The target was arginyl-tRNA synthetase from Flavobacterium, possibly a single domain of it.

Target sequence: MLFNTTYVDNAITREINTLLGKPYSFLKAIQLKGTGSHRMMIEEVSPHFRNVLNTNSDINYANIELRPKGIILHINKGLQNYSWIIPYFKLALFQSETLSIHADGMFIKFRNNQYVRKNYSFLAKILRLKEQFIQSDYVNISNT

Starting nanobody, numbered sequentially along the chain: EVQLVESGGGLVQAGGSLRLSCVASGIDLSDTWVAWYRQPPGNERDWVATINDEYTDYADSVKGRFTVSRDNAKNTLYLQMNSLEPEDTATYYCWDYPNSIWGQGTLVTVSS

Structure prediction before any mutation:
């Protein structure tokens, strides 16, 4: 689900919190060794995003925020900000020639440069948190 | 068909060493995020180590004792385990993050 988050909107904030949980507390963020990635350069997007991101901008950037139930991909396009909301059960993260994030048949591919490499520890953290969430969620479903 | 096959487990005395192997087929381990996990008897799976490209990372409990590596020519992931402790007793699994696939596991038993 993609929102325009250029300006604060309490209804959008509540919907994001419902889908992914609230932002981590300060203490939890310290335990996680940070909840925000360095930004990365967008190289390619799936057709859905081209209606939003294919403008006269030279380069669009994105960074990742951790939430209890998934991630937010914050996309910067000039003075505008968009937030792509991805629950863990929809998240696929591929690292072939380049990093790509997939959900709901949509994707964003990042330019393979030092900014992606600077995020390797953060990306590994996402993958561990996803595995932990999915394993915990399966146990809860089985017990009900 | 994607398969991960772990091997190299066994019984070893504390302070000993083992090298675990994970042979992959149907995927190329050189271009993906792969990890070692372990499941101690009666407990949940714990993360051990992750490798992608030049990046490696380890759980605090194994840092300095375990080394993850891979041989791209053999499409094989390794875990070198040194200075083994009884607390390292577990079934060890390799994990391919994009396909979310576990192998069958290989049992490591560390005796006092």
């Amino acid at each position: 689900m993609l929102f325009n988050t250029t300006y604060v909107d309490n209804a959008i904030t509540r919907e994001i919190n419902t889908l992914l949980g609230k932002p981590y507390s300060f203490l939890k963020a310290i335990q996680l060794k940070g909840t925000g990635s360095h930004r990365m350069m967008i190289e390619e997007v799936s057709p859905h995003f081209r209606n939003v991101l294919n403008t006269n901008s030279d380069i669009n950037y994105a960074n990742i925020e951790l939430r209890p139930k998934g991630i937010i991909l914050h996309i910067n396009k000039g003075l505008q900000n968009y937030s792509w909301i991805i629950p863990y059960f929809k998240l696929a993260l591929f690292q072939s020639e380049t990093l790509s994030i997939h959900a709901d048949g949509m994707f964003i591919k990042f330019r393979n440069n030092q900014y992606v490499r600077k995020n390797y520890s953060f990306l590994a953290k996402i993958l561990r948190l996803k595995e932990q969430f999915i394993q915990s969620d399966y146990v809860n479903i089985s017990n009900t | 068909e994607v398969q991960l096959v772990e091997s190299g487990g066994g019984l070893v005395q504390a302070g000993g060493s083992l090298r675990l192997s994970c042979v992959a087929s149907g995927i190329d381990l050189s271009d993906t995020w792969v990890a070692w996990y372990r499941q101690p008897p009666g407990n949940e799976r714990d993360w051990v180590a992750t490798i992608n490209d030049e990046y490696t990372d380890y759980a605090d409990s194994v840092k300095g004792r375990f080394t993850v590596s891979r041989d791209n020519a053999k499409n094989t992931l390794y875990l070198q385990m040194n200075s083994l402790e009884p607390e390292d007793t577990a079934t060890y699994y390799c994990w391919d993050y994009p396909n979310s696939i576990w192998g069958q596991g290989t049992l490591v038993t560390v005796s006092s």

Every structure and binding effect described here was predicted by computation, not measured.

## Trial 1: positions 55 and 97

The Tyr55His, Tyr97Trp variant was predicted to bind far less tightly than the starting design, which remained the baseline. In the binder, Tyr55 of CDR2 had rested against the target's helical Tyr120, Ser121 and Ala124, and Tyr97 of CDR3 against Leu127. Histidine is smaller and more polar, and tryptophan bulkier, so either could have spoiled the fit. The variant could not be placed reliably on the target.

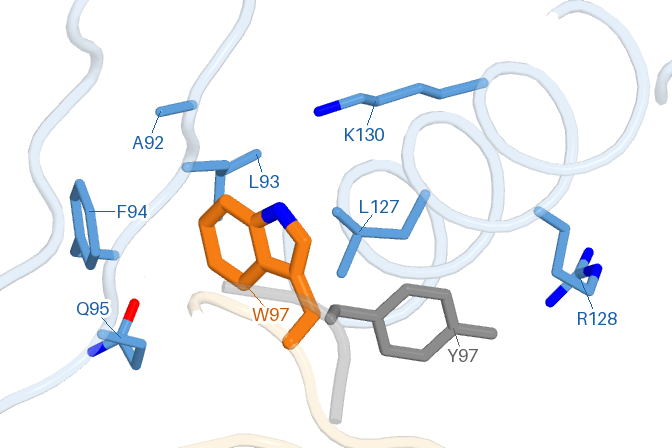
Tyr97Trp overlaid on the earlier pose near target Leu127 and Lys130, with the old side chain gray, the new one orange and target residues blue. The close-ups each come from a single predicted structure, whose polar contacts are dashed; the text goes by what most predictions agree on, which may be fewer bonds.

## Trial 2: positions 52, 53 and 55

Together, Asn52Leu, Asp53Asn and Tyr55Phe in CDR2 raised predicted affinity and became the baseline. Asn52 had only grazed the target's Gln95 and Tyr120, whereas leucine settled against both, plausibly burying more nonpolar surface. Phe55 kept the tyrosine's contacts without its hydroxyl, and neither residue at position 53 engaged the target steadily. The binder's Asp60 also gained a salt bridge to the target's Lys33.

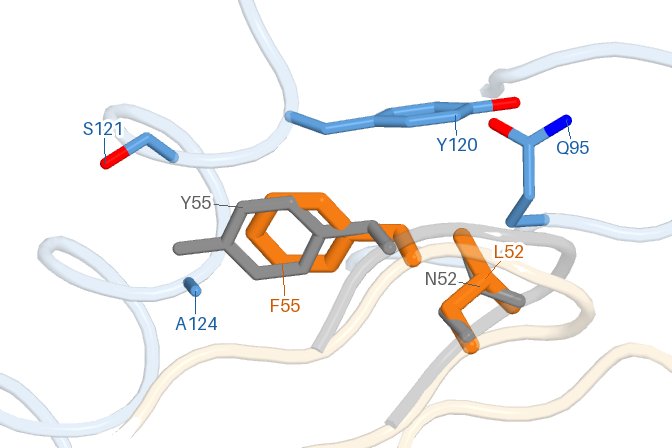
Tyr55Phe and Asn52Leu beside target Gln95, Tyr120, Ser121 and Ala124.

## Trial 3: positions 52 and 55

The Leu52Arg, Phe55Ile variant bound far less strongly than the baseline in the prediction and was discarded. Both original side chains had leaned on the target's Tyr120. Arginine brought a charge to that contact, while isoleucine exchanged a flat ring for a branched chain. Either may explain why no dependable binding arrangement emerged.

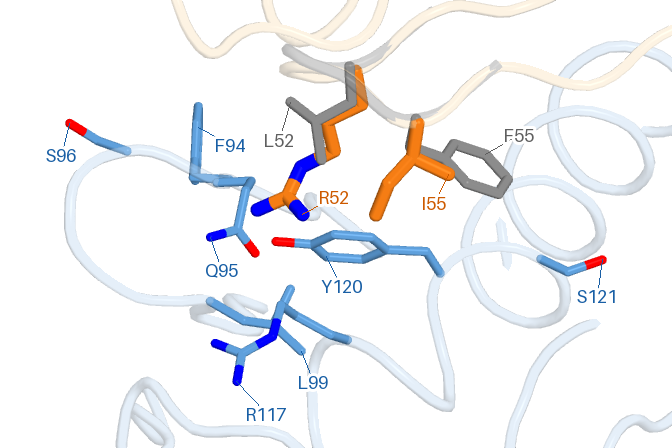
Phe55Ile and Leu52Arg overlaid on the earlier pose near target Gln95, Arg117 and Tyr120.

## Trial 4: positions 55 and 57

Phe55His with Asp57Tyr greatly destabilized the modelled complex, so the baseline stood. The binder's Asp57, in CDR2, had formed a salt bridge with the target's Arg128, which neutral tyrosine cannot do. Histidine also made position 55 more polar. The variant's placement was too uncertain to tell these effects apart.

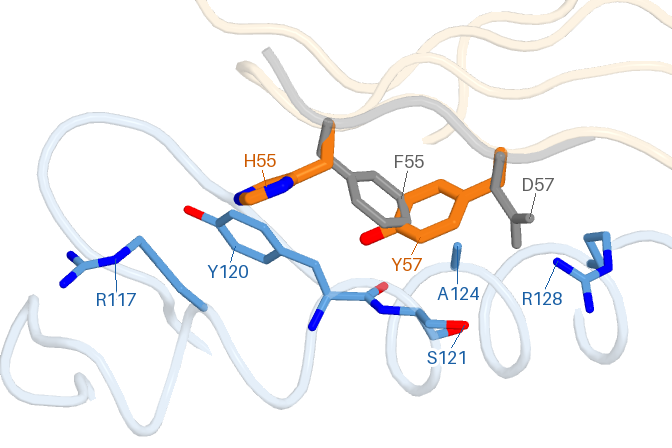
Phe55His and Asp57Tyr overlaid on the earlier pose near target Tyr120, Ser121 and Arg128.

## Trial 5: positions 31 and 57

The Asp31Ile, Asp57Asn variant was expected to bind much less tightly than the baseline and was set aside, with no trustworthy pose. Asp31 in CDR1 had only brushed the target's loop residues Gln95 and Ser96. Asparagine kept the size of Asp57 but not its charge, so losing the bridge to target Arg128 was a likely cause, although the isoleucine may have contributed.

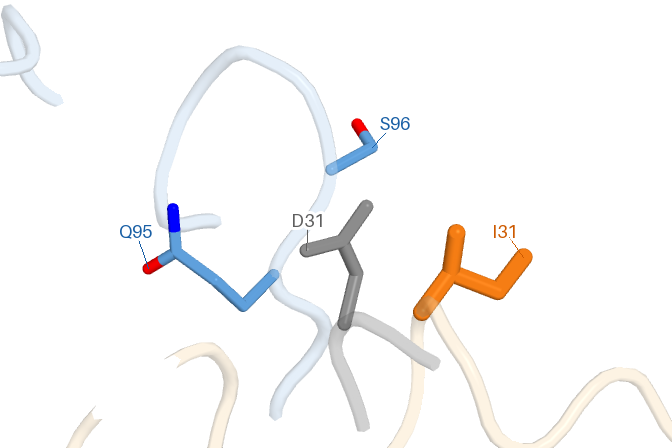
Asp31Ile beside target Gln95 and Ser96.

## Trial 6: positions 31 and 57

Asp31Gly and Asp57Glu increased computed affinity, and both entered the baseline. Glycine remained at the fringe of the target's Gln95 and Ser96. Glutamate, one carbon longer than aspartate, preserved the salt bridge to target Arg128 and added a hydrogen bond to Ser121. That reach may have outweighed the loss of contact between binder Phe55 and target Ala124.

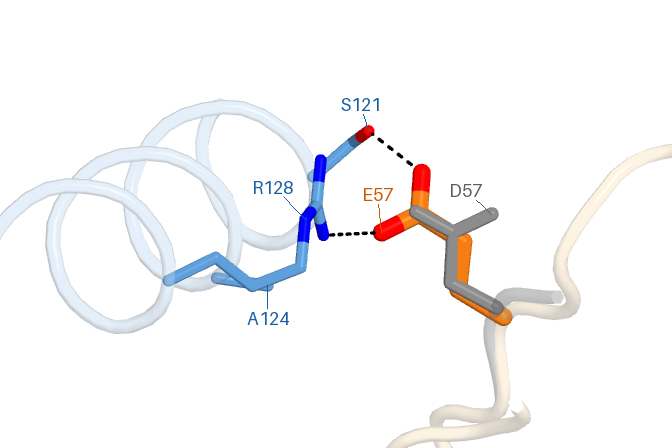
Asp57Glu beside target Ser121, Ala124 and Arg128.

## Trial 7: positions 55 and 97

With Phe55Gly and Tyr97His, predicted binding was far weaker, and the baseline was kept. Glycine removed the ring lying against the target's Tyr120 and Ser121, and histidine offered Leu127 a smaller, more polar partner. No convincing complex formed, perhaps because too much nonpolar contact had gone.

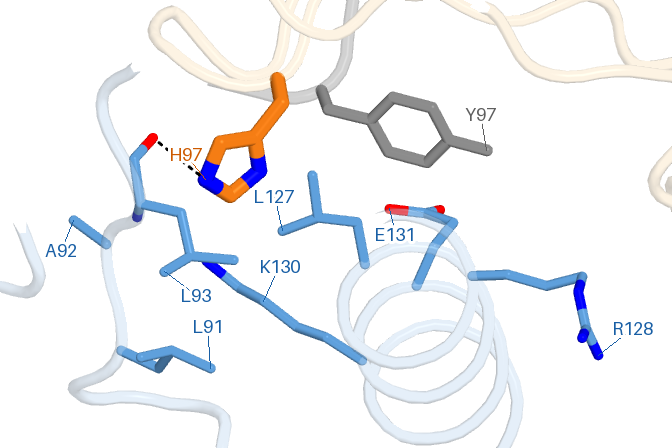
Tyr97His near target Leu93, Leu127, Lys130 and Glu131.

## Trial 8: positions 50, 55 and 57

Thr50Val, Phe55Trp and Glu57Tyr sharply destabilized the predicted complex and were not retained. Thr50 in CDR2 had made only glancing contact with the target's Ala124. Tyrosine gave up the charge with which Glu57 had held target Arg128, and tryptophan may have crowded Tyr120 and Ser121. Without a reliable pose, these explanations remained tentative.

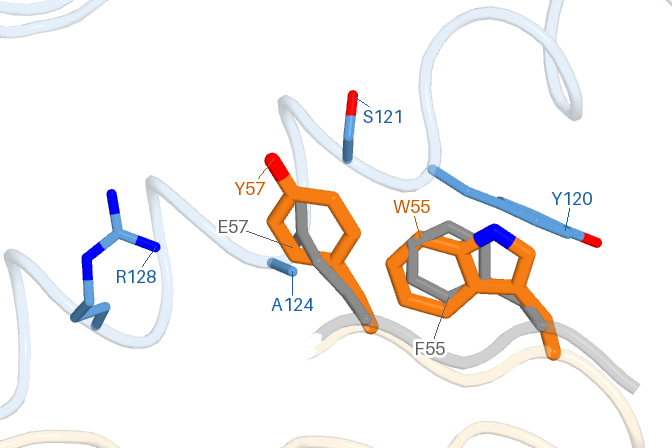
Phe55Trp and Glu57Tyr near target Tyr120, Ser121, Ala124 and Arg128.

## Trial 9: positions 52, 55 and 100

The Leu52Ile, Phe55Tyr, Ser100Lys variant was predicted to bind far less tightly than the baseline and was dropped. Ser100 in CDR3 had no lasting target contact, but lysine put a positive charge near the target's Lys130, a probable repulsion. Ile52 kept target Tyr120 and traded Gln95 for Ala124, while Tyr55 preserved the phenylalanine's contacts.

Elsewhere, binder Trp33 exchanged target Tyr120 and Ala124 for Leu93 and Leu99. Binder Asn53 gained a hydrogen bond to Tyr120, but Glu57 lost its bond to Ser121.

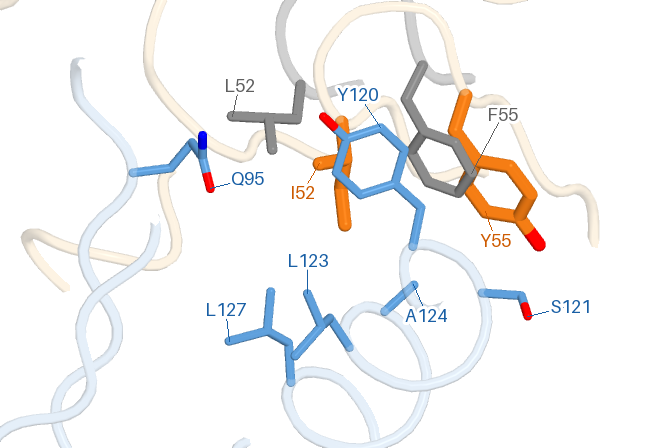
Phe55Tyr and Leu52Ile near target Gln95, Tyr120, Ser121 and Ala124.

## Trial 10: positions 33 and 98

Trp33Phe and Pro98Asn raised predicted affinity greatly and formed the new baseline. In CDR1, the smaller Phe33 retained the tryptophan's contacts with target Gln95, Tyr120, Leu123, Ala124 and Leu127. In CDR3, Pro98 had by then no consistent partner, whereas asparagine lay against target Phe94 and hydrogen-bonded to the backbone of Gln95. Binder Thr32 also met target Ser96. The asparagine's amide offered a plausible explanation, though neither replacement was tried alone.

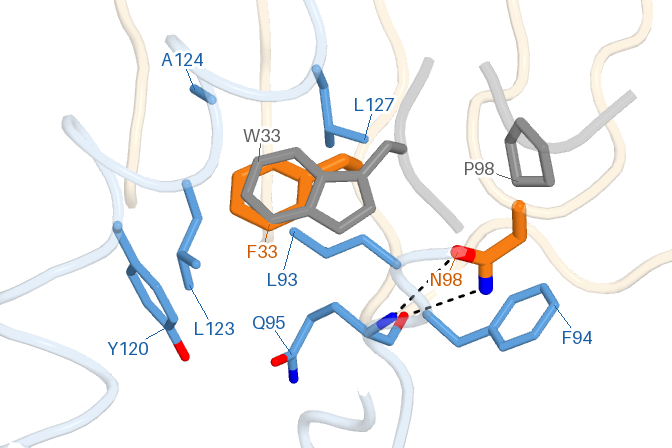
Trp33Phe and Pro98Asn near target Phe94, Gln95, Tyr120 and Leu127.

## Trial 11: positions 50 and 98

The Thr50Ser, Asn98Asp variant bound far more weakly in the model, leaving the baseline in place. Thr50 had scarcely reached the target's Ala124, but Asn98 had engaged Phe94 and the Gln95 backbone. Aspartate lacks the amide's hydrogen-bond donor and carries a charge that is costly to bury. This may be why the variant found no credible pose.

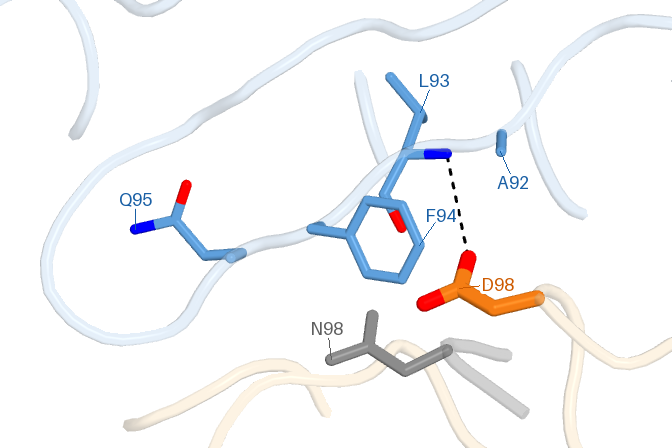
Asn98Asp beside target Ala92, Leu93, Phe94 and Gln95.

## Trial 12: positions 31, 52 and 57

Gly31Ser, Leu52Phe and Glu57Asp left the computed stability of the complex about unchanged and were not carried forward. The binder shifted, and Ser31 touched target Ser96 and formed a backbone-to-backbone hydrogen bond with Gln95. Binder Thr32 moved from target Ser96 to Phe94, and Phe33 left Tyr120 and Leu123 for Leu93 and Phe94.

Meanwhile Phe52 kept target Tyr120 but not Gln95, and the shorter Asp57 held neither Ser121 nor Arg128. Gains along the target's strand and loop may have offset these losses, so the salt bridge did not appear essential in every pose.

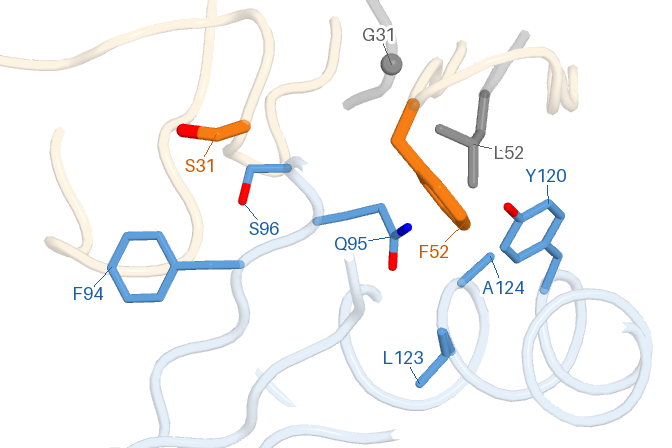
Leu52Phe and Gly31Ser near target Gln95, Ser96 and Tyr120.

## Trial 13: positions 31 and 52

The Gly31Ser, Leu52Trp variant was expected to bind less tightly than the baseline and was rejected. Ser31 made the same contacts as in the previous trial, and Trp52 added target Leu123 to Gln95 and Tyr120. The binder shifted again: its Phe33 exchanged target Tyr120 and Leu123 for Leu93, Thr32 exchanged Ser96 for Phe94, and Asn53 met Gln95. The bulky tryptophan may have displaced Phe33, but the contacts did not clearly explain the decline.

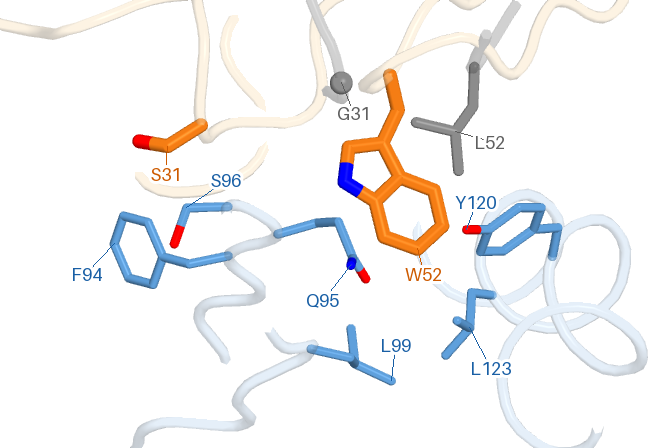
Leu52Trp and Gly31Ser near target Gln95, Ser96, Tyr120 and Leu123.

## Trial 14: positions 31 and 33

Gly31Trp and Phe33Ile improved predicted affinity and were taken into the baseline. Where glycine had hardly touched the target, Trp31 covered Phe94 and Ser96 and bonded backbone to backbone with Gln95. Ile33 kept target Gln95 and Leu127 and gained Leu93, giving up Tyr120, Leu123 and Ala124.

In the shifted pose, the backbones of binder Leu29 and Asn53 hydrogen-bonded to target Gln95, and Asn53 also bonded to Tyr120. Binder Thr32, Leu52 and Asn98 lost their packing against Ser96, Gln95 and Phe94, respectively. A large ring at 31 and a smaller side chain at 33 may together have seated CDR1 better on the target's strand and loop.

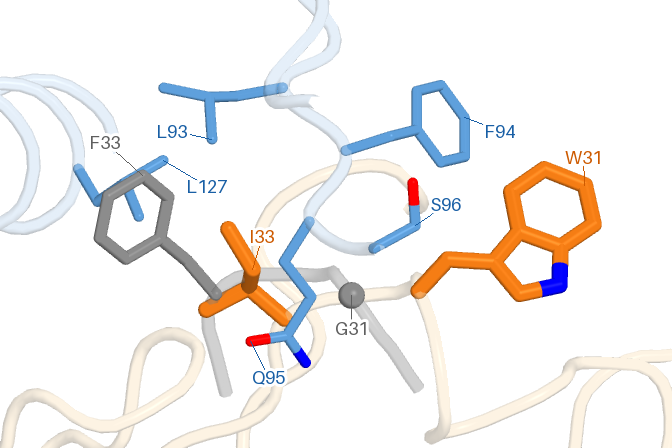
Phe33Ile and Gly31Trp near target Leu93, Phe94, Gln95 and Leu127, with the old binder overlaid on the new pose.

## Trial 15: positions 33 and 98

Predicted binding of the Ile33Ser, Asn98Met variant was far weaker than that of the baseline, which stayed. Serine removed most of the nonpolar surface facing target Leu93 and Leu127. Asn98 had come to lie against target Ala92 and bond to the Leu93 backbone, an amide interaction that methionine could not reproduce. Either loss might account for the lack of a well-defined complex.

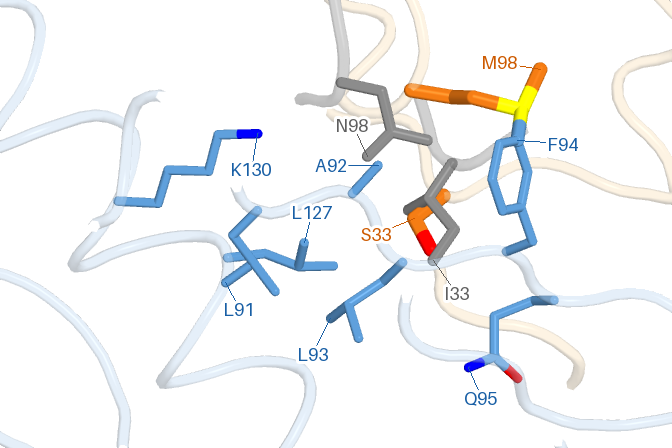
Asn98Met and Ile33Ser near target Ala92, Leu93, Gln95 and Leu127.

## Trial 16: positions 31, 32 and 54

Trp31Gly, Thr32Lys and Glu54Asp strongly destabilized the modelled complex and were discarded. Glycine gave up the tryptophan's hold on target Phe94, Gln95 and Ser96, and Lys32 lost the threonine's backbone hydrogen bond to Gln95. In CDR2, Glu54 had touched and hydrogen-bonded to target Tyr120, which the shorter aspartate no longer engaged.

Binder Leu52 regained target Gln95, but the backbone bonds from Leu29 and Asn53 to that residue disappeared, as did the contact between binder Trp102 and target Gln135. The network around Gln95 seemed to have unravelled.

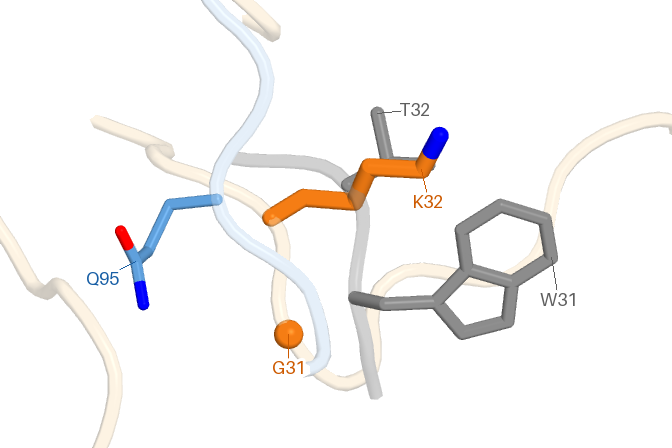
Trp31Gly and Thr32Lys beside target Gln95, with the old binder overlaid on the new pose.

## The resulting design

The best design came from trial 14, with a confidently modelled interface and far stronger predicted binding than the start. It carried Asp31Trp, Trp33Ile, Asn52Leu, Asp53Asn, Tyr55Phe, Asp57Glu and Pro98Asn.

Final sequence: EVQLVESGGGLVQAGGSLRLSCVASGIDLSWTIVAWYRQPPGNERDWVATILNEFTEYADSVKGRFTVSRDNAKNTLYLQMNSLEPEDTATYYCWDYNNSIWGQGTLVTVSS

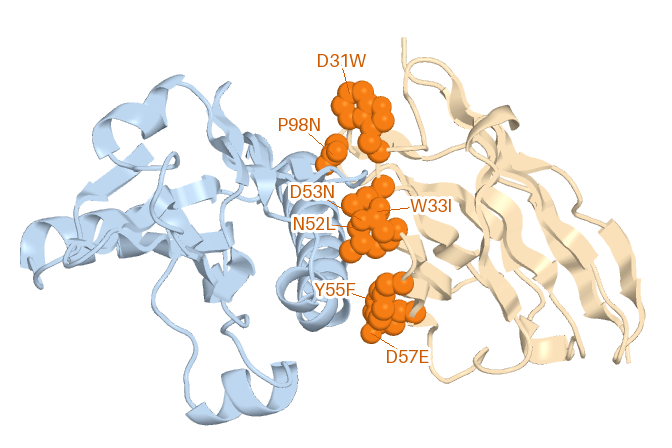
The whole final complex, with the target pale blue, the binder pale orange and side chains that differ from the start as orange spheres.

## What the target wanted

Replacements always came in groups, so each preference is an inference. Along the target's strand and loop, the predictions favored a large aromatic at binder position 31 over Phe94, a hydrophobic residue at 33 against Leu93 and Leu127, and a neutral amide at 98 bonding to the backbone. Target Gln95 was a hub for hydrogen bonds from binder residues 29, 31, 32, 53 and 70.

On the helical surface, they favored leucine at binder position 52 and phenylalanine at 55 against target Tyr120, with Asn53 and Glu54 hydrogen-bonding to it. Glutamate at 57 reached both Ser121 and Arg128. The binder's original aromatics completed the interface, with Trp47 on target Arg128, Tyr97 on Leu127 and Glu131, and Tyr37, Trp95 and Trp102 on Glu131.

The predictions disfavored variants that removed the negative charge at binder position 57, put a positive charge at 52 or near target Lys130, or placed tryptophan at 52. They also went against variants with serine at 33, anything but phenylalanine or tyrosine at 55, or a substitute for Tyr97 or Asn98.